# Designing a minibinder for a DUF2511 protein

A tryptophan sits in a loop of the target, a DUF2511 domain-containing protein from Pseudomonadota, sharing the binding site with an aspartate, a methionine and accessible backbone groups.

Target sequence: MSTKRFCISFLVCLLSACGAAGTEVSSDQFGKRWPFTVQKGIVDCKPPQSAIFITNGKSYQLNGSAMSAGYPPIDPIWRDNPEIPGTKISLGEMIRLAREHCRK

Starting minibinder, 82 residues: QEYNSLEDMKEAGIRILEEMKEYSSELPDDGYEIMRQLRRPVNVLKAGSAEELEEKMKKFGGKENFVKQMKKLLNKAEKKLQ

Predicted starting complex, target first:
Amino acid sequence: MSTKRFCISFLVCLLSACGAAGTEVSSDQFGKRWPFTVQKGIVDCKPPQSAIFITNGKSYQLNGSAMSAGYPPIDPIWRDNPEIPGTKISLGEMIRLAREHCRK
Amino acid sequence: QEYNSLEDMKEAGIRILEEMKEYSSELPDDGYEIMRQLRRPVNVLKAGSAEELEEKMKKFGGKENFVKQMKKLLNKAEKKLQ
Repeated sequence: MSTKRFCISFLVCLLSACGAAGTEVSSDQFGKRWPFTVQKGIVDCKPPQSAIFITNGKSYQLNGSAMSAGYPPIDPIWRDNPEIPGTKISLGEMIRLAREHCRK
Repeated sequence: QEYNSLEDMKEAGIRILEEMKEYSSELPDDGYEIMRQLRRPVNVLKAGSAEELEEKMKKFGGKENFVKQMKKLLNKAEKKLQ
């Protein structure tokens, strides 16, 4: 850990990329952009392309690949957009974060 | 594509959802999001009575806003199927 500031030096960045079981995400981090009705969870990827959101012991689909793999639908925990009636808060940011893990 | 009635929008929405479900593993991620968002207004259009339909459309900001948003969603979805 003594080379922490130089880990563009490889250690810290590589360890984060190699060992992470997804990215922790929370309502506090994203504020109004937080798309879920639960407070926090993990976004991850099941190779080759299945983006998922893990919370309370369940893995919810975030994309079509995850839907085809049989993960439960996101709909029950997907926040309504209070500014545009009938629409939901975008999942795009969560999906992009989840897909970062497809490269592992 | 132009949609002239609620029934046209319902029929198009049902067809599009069936196609997107069939090709779900190949949908781009924004196509998946469009598909999930489209399910709710399609279910509204399946209401069993005019009273139920009008009441559910109120939750979408009324009939005019419902039609506006539904047309937008249908057009986006058609582009993702091309």

Every structure and outcome here is computed, and none is measured. Each variant is made from and compared with the reference, the best design so far. Changed residues belong to the binder, and the partners they touch belong to the target.

## Helices 1 and 2 across the site

Q: S25 in helix 1 makes a backbone hydrogen bond to S68, and M35 in helix 2 rests on M67. How does S25D with M35Y look for binding?

A: Promising: predicted binding improves, and this becomes the reference. Both contacts persist, while in binder helix 4, N65 hydrogen-bonds to the P85 backbone and Q69 meets T87. Tyrosine may cover M67 better, but neither change is isolated.

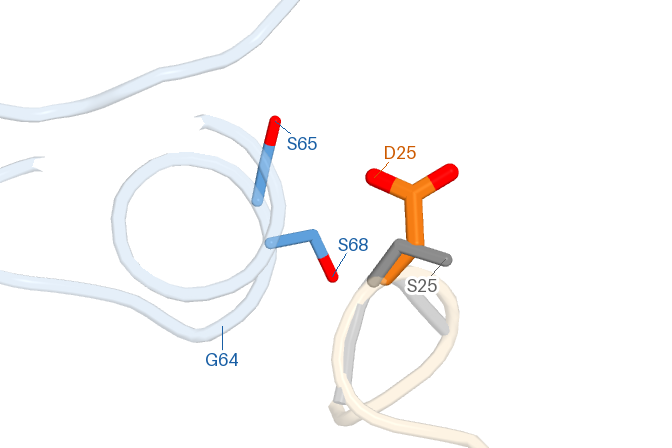
S25D near target G64, S65 and S68, with the old side chain gray, the new orange and target residues blue. These views use one predicted model apiece and draw its polar contacts as dashes; the description keeps to bonds found in a majority of the models.

Q: E33 in helix 2 touches L91 and hydrogen-bonds to its backbone; F60 in helix 3 touches G86. Is binding diminished in the E33W, F60Y variant?

A: Yes, greatly, by prediction. W33 touches W78, S90 and L91 without the hydrogen bond, and Y60 keeps G86. Bulk probably cannot replace that bond.

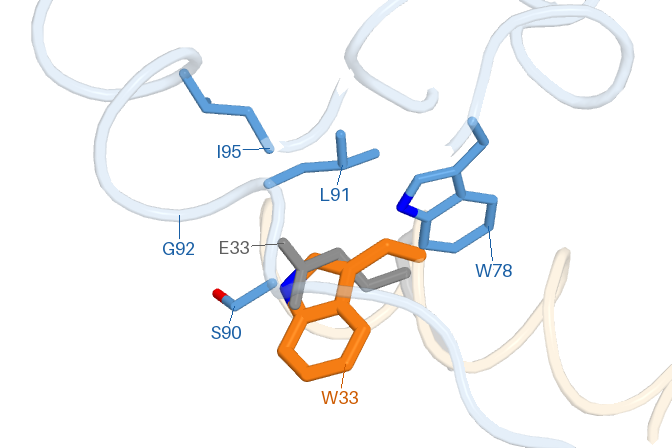
E33W near target W78, S90 and L91.

Q: S24 in helix 1 hydrogen-bonds to S68; R36 in helix 2 salt-bridges D75 and lies against W78. If S24D and R36L were made, would binding suffer?

A: Yes, predicted binding would suffer badly. D24 keeps its bond and L36 still touches W78, so the lost salt bridge is the likelier cause.

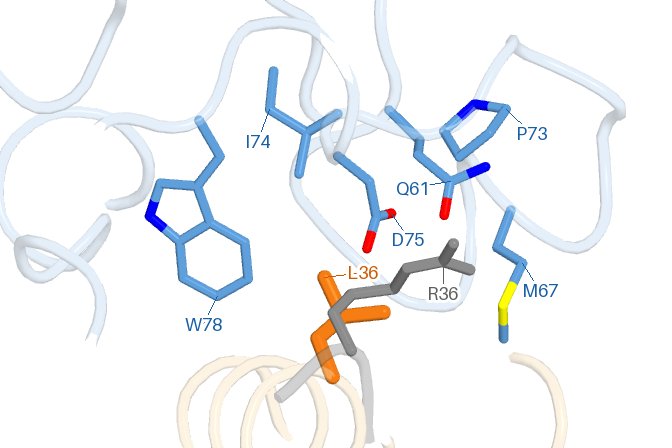
R36L near target D75 and W78.

Q: Y32 in helix 2 hydrogen-bonds to Q61 and nestles among L62, N63, M67 and I74; E33 bonds to the L91 backbone. Would Y32W with E33D tighten or loosen the grip?

A: Loosen it sharply, in the model. D33 bonds to S90 and L91, but W32 touches only N63, G64 and M67, and binder D29 loses its bond to N63. Tryptophan may fit this niche poorly.

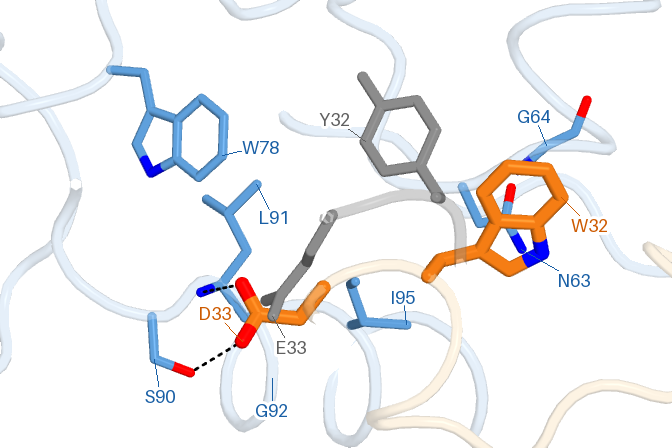
Y32W and E33D near target N63, S90 and L91.

Q: Y32 bonds to Q61, and Q37, further along helix 2, leans on W78. How does Y32I with Q37S look for binding?

A: Very poor; predicted binding deteriorates steeply. No reliable bound arrangement emerges, so blaming the lost ring and hydroxyl is only an inference.

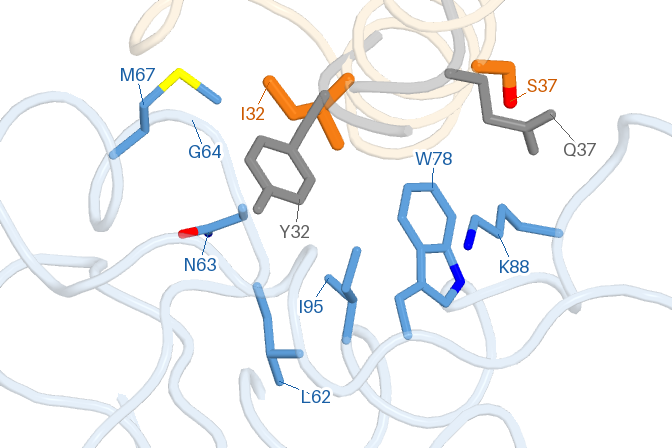
Y32I and Q37S near target N63, M67 and W78.

## Helix 1 beside target M67 and S68

Q: S24 and D25 both hydrogen-bond to S68. Is binding diminished in the S24I, D25S variant?

A: No; predicted binding is enhanced, and this becomes the reference. I24 settles against M67, while the restored S25 grazes G64, S65 and S68. Nonpolar contact may be worth more here than hydrogen bonds that compete with water.

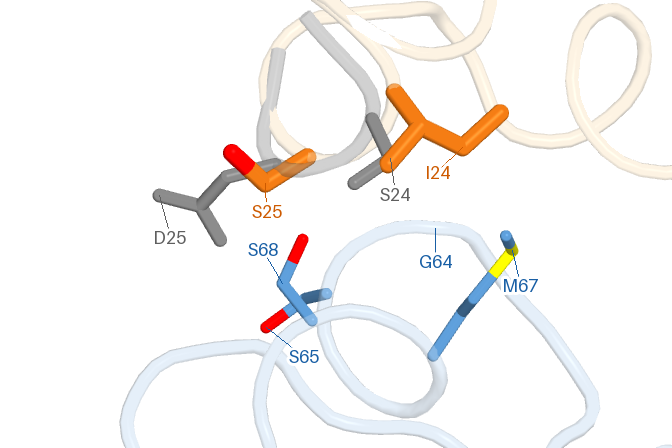
S24I and D25S near target M67 and S68.

Q: I24 touches M67, and S25 skims G64, S65 and S68. If I24A and S25K were made, would binding suffer?

A: Yes, it is predicted to suffer. K25 reaches S68, but A24 touches G64 instead of M67, probably being too short for the methionine.

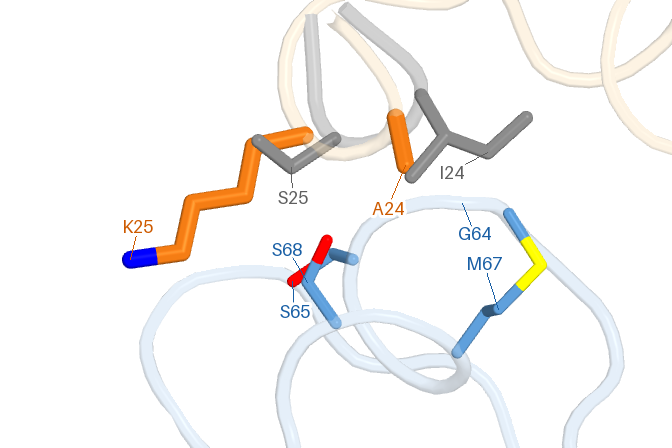
I24A and S25K near target G64, M67 and S68.

## The face of helix 2 and its neighbors

Q: Y32 bonds to Q61 and touches L62 through G64 and M67; Q69 touches I84 and T87. Would Y32R with Q69I tighten or loosen the grip?

A: Loosen it greatly, by prediction. The binder cannot be placed with confidence; perhaps a flexible, charged side chain cannot stand in for the ring.

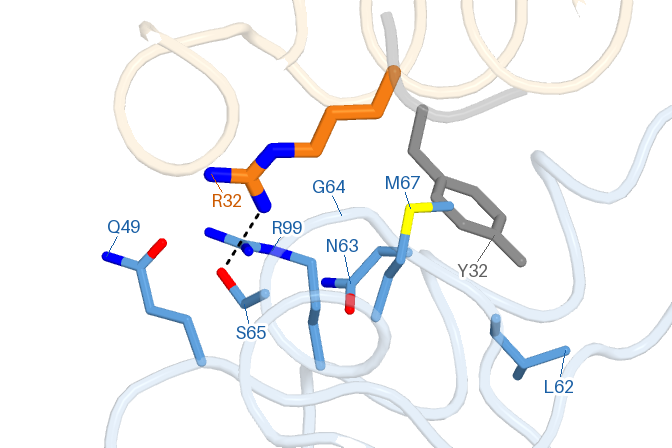
Y32R near target L62, N63 and M67.

Q: Y32 bonds to Q61, and R36 engages D75 and W78. How does Y32F with R36K look for binding?

A: Poor; computed binding deteriorates. F32 keeps the packing but loses the hydrogen bond. K36 retains both partners and bonds to Q61. The missing hydroxyl, the loss of arginine's flat tip, or both may be responsible.

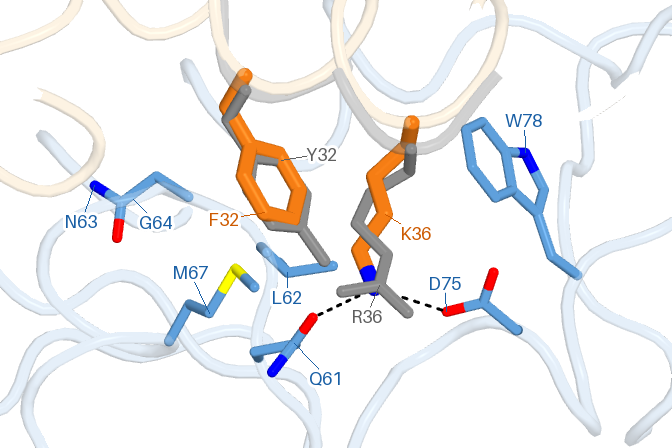
Y32F and R36K near target Q61, D75 and W78.

Q: R36 pairs with D75; R40, a turn along, bonds to the G86 backbone and touches the similarly charged K88. Is binding diminished in the R36Y, R40Y variant?

A: Yes, severely, in the model. Y36 hydrogen-bonds to Q61, Y40 to D75, and both touch W78. These contacts and the relieved repulsion apparently cannot repay the lost salt bridge and backbone bond.

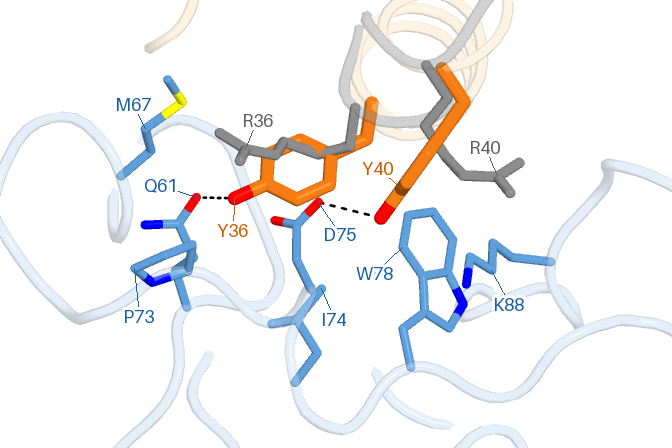
R36Y and R40Y near target D75, W78 and K88.

Q: Y35 rests on M67; A77 in helix 4 has no lasting target contact. If Y35M and A77G were made, would binding suffer?

A: Yes, predicted binding would suffer heavily. M35 still touches M67, so the contacts explain little. Losing the ring may matter, or glycine may destabilize the helix.

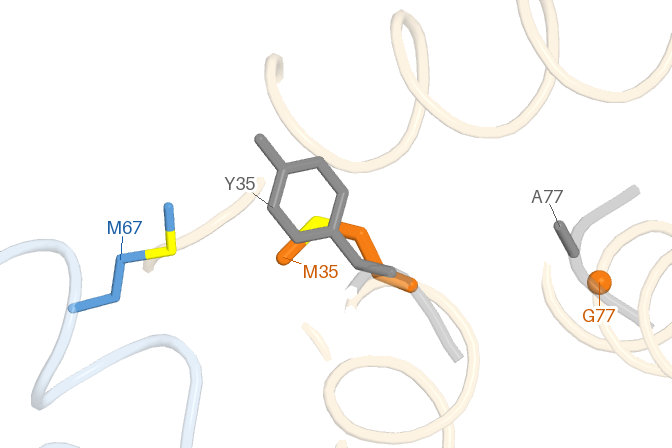
Y35M and A77G, with target M67.

Q: I24 touches M67, and N65 bonds to the P85 backbone. Would I24V with N65G tighten or loosen the grip?

A: Loosen it substantially, as modelled. V24 keeps M67, but G65 loses touch with the target. The missing bond and a more flexible helix 4 are plausible causes.

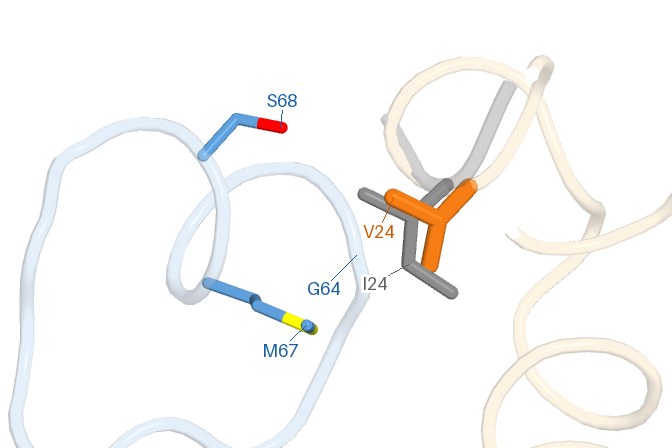
I24V near target G64, M67 and S68.

Q: E33 touches W78 and S90 and bonds to the L91 backbone; Y35 touches M67. How does E33L with Y35L look for binding?

A: Very poor; predicted binding falls steeply. L33 touches L91 and I95 without hydrogen bonding, and L35 leaves M67. These losses seem to outweigh a new salt bridge from binder R40 to target D80.

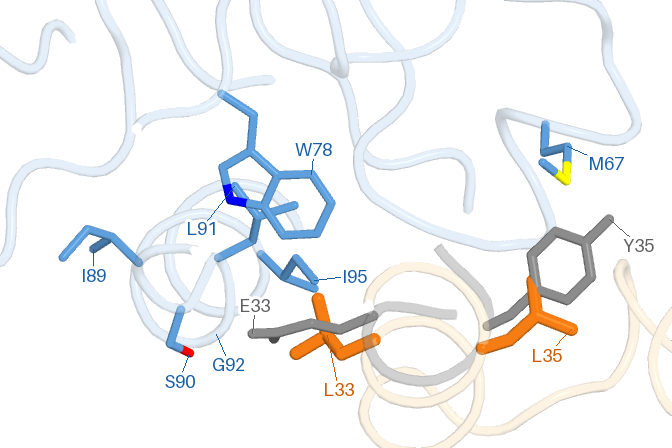
E33L and Y35L near target M67, L91 and I95.

Q: D29 in helix 2 bonds to N63, touches I95 and salt-bridges R99; F60 touches G86. Is binding diminished in the D29S, F60K variant?

A: Yes, greatly, by prediction, with no dependable placement of the binder. Serine cannot form the salt bridge, a likely cost, though F60K may contribute.

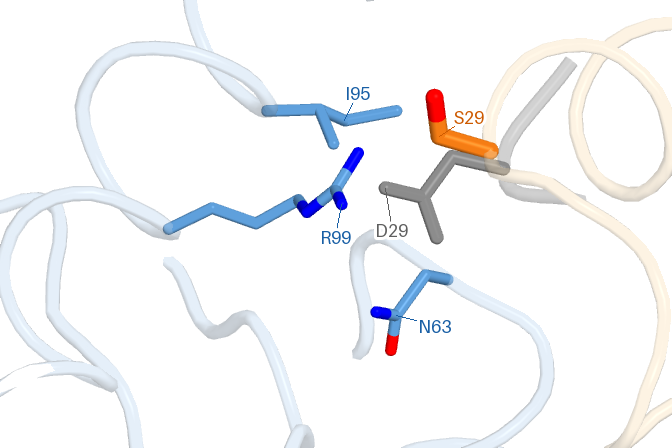
D29S near target N63, I95 and R99.

Q: Y32 bonds to Q61, and R36 pairs with D75. If Y32F and R36E were made, would binding suffer?

A: Yes, computed binding would suffer badly. F32 loses its bond, and E36 puts negative charge beside D75. Y32F costs less when paired with lysine, which points to charge at 36.

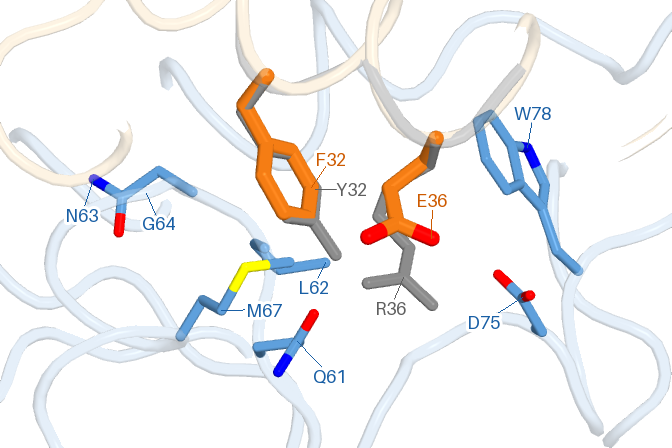
Y32F and R36E near target Q61, D75 and W78.

Q: K21 in helix 1 brushes M67, and R36 engages D75 and W78. Would K21Y with R36E tighten or loosen the grip?

A: Loosen it, by prediction. Both new side chains meet M67 and E36 keeps W78, but repulsion from D75 probably outweighs the added packing.

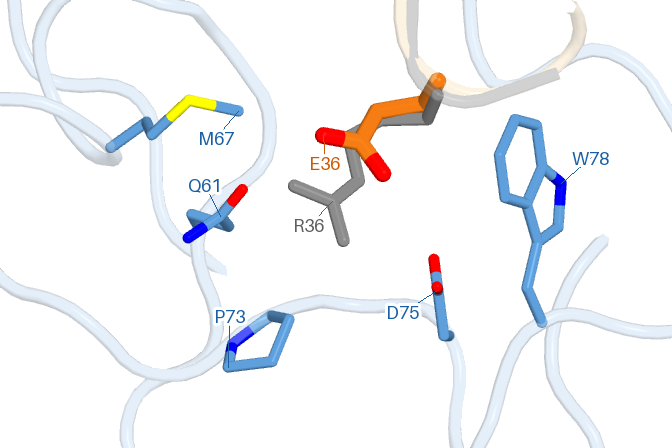
R36E near target M67, D75 and W78.

## Around the target's G86 loop

Q: Q37 leans on W78, and F60 on G86. How does Q37E with F60Y look for binding?

A: Unremarkable, with predicted binding about unchanged, so the reference stays. Both contacts persist, and E37 adds a bond to the K88 backbone. F60Y appears tolerated, which casts suspicion on its earlier companion, E33W.

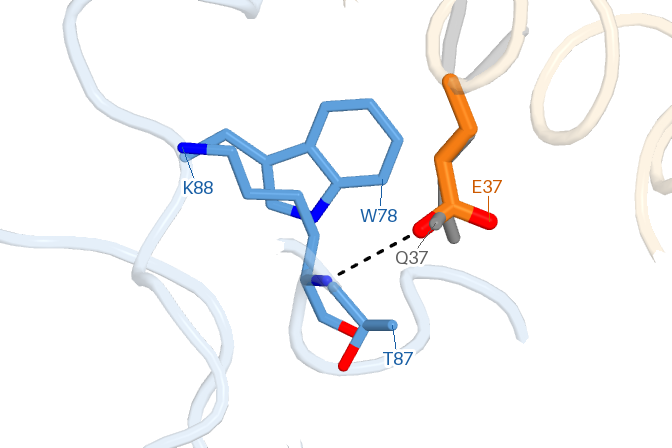
Q37E near target W78, T87 and K88.

Q: S25 skims G64, S65 and S68; P41 in helix 2 has no stable target contact. Is binding diminished in the S25K, P41Y variant?

A: No; predicted binding is enhanced, and this becomes the reference. K25 touches S68, while Y41 lies against G86 and bonds to its backbone. Since S25K also appears in a weaker variant, Y41 is the likelier contributor, though it is not isolated. Removing proline may also steady the helix.

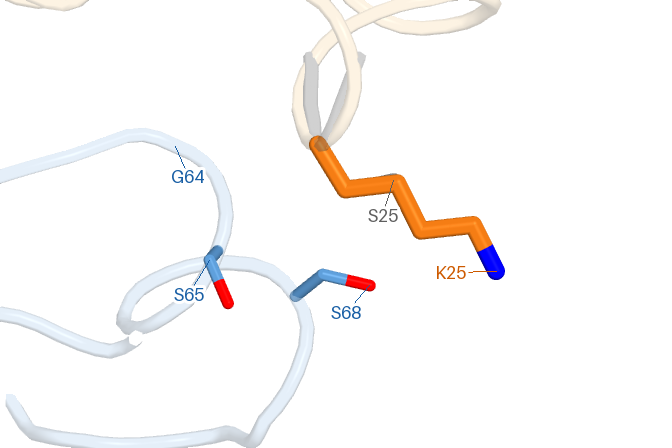
S25K near target G64, S65 and S68.

## The whole interface

The best design carries S24I, S25K, M35Y and P41Y. It is predicted to bind far better than the start, with a confidently modelled interface.

Final sequence: QEYNSLEDMKEAGIRILEEMKEYIKELPDDGYEIYRQLRRYVNVLKAGSAEELEEKMKKFGGKENFVKQMKKLLNKAEKKLQ

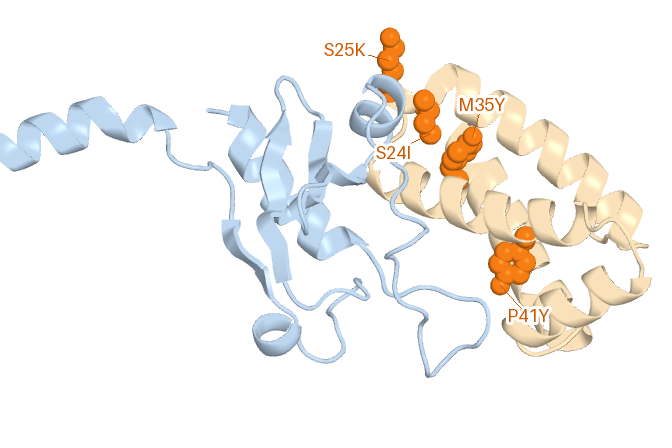
The final complex, with the target pale blue, the binder pale orange and side chains that differ from the start as orange spheres.

The predictions favor an interface carried by binder helix 2: an acid at 29 for target N63 and R99, tyrosine at 32 for Q61 and its neighbors, glutamate at 33 for the L91 backbone, and a positive side chain at 36, arginine in the best design, for D75 and W78.

Around that core, they favor tyrosines at binder 35 and 41 for target M67 and G86, and asparagine at 65 for the P85 backbone. Isoleucine at 24 and lysine at 25 accompany gains, although I24 is not among the final design's clear contacts.

Because changes come in pairs, these preferences remain inferences. The predictions discourage replacing binder Y32, putting nonpolar residues at 33, removing or reversing the charge at 36, and introducing glycine into helix 4.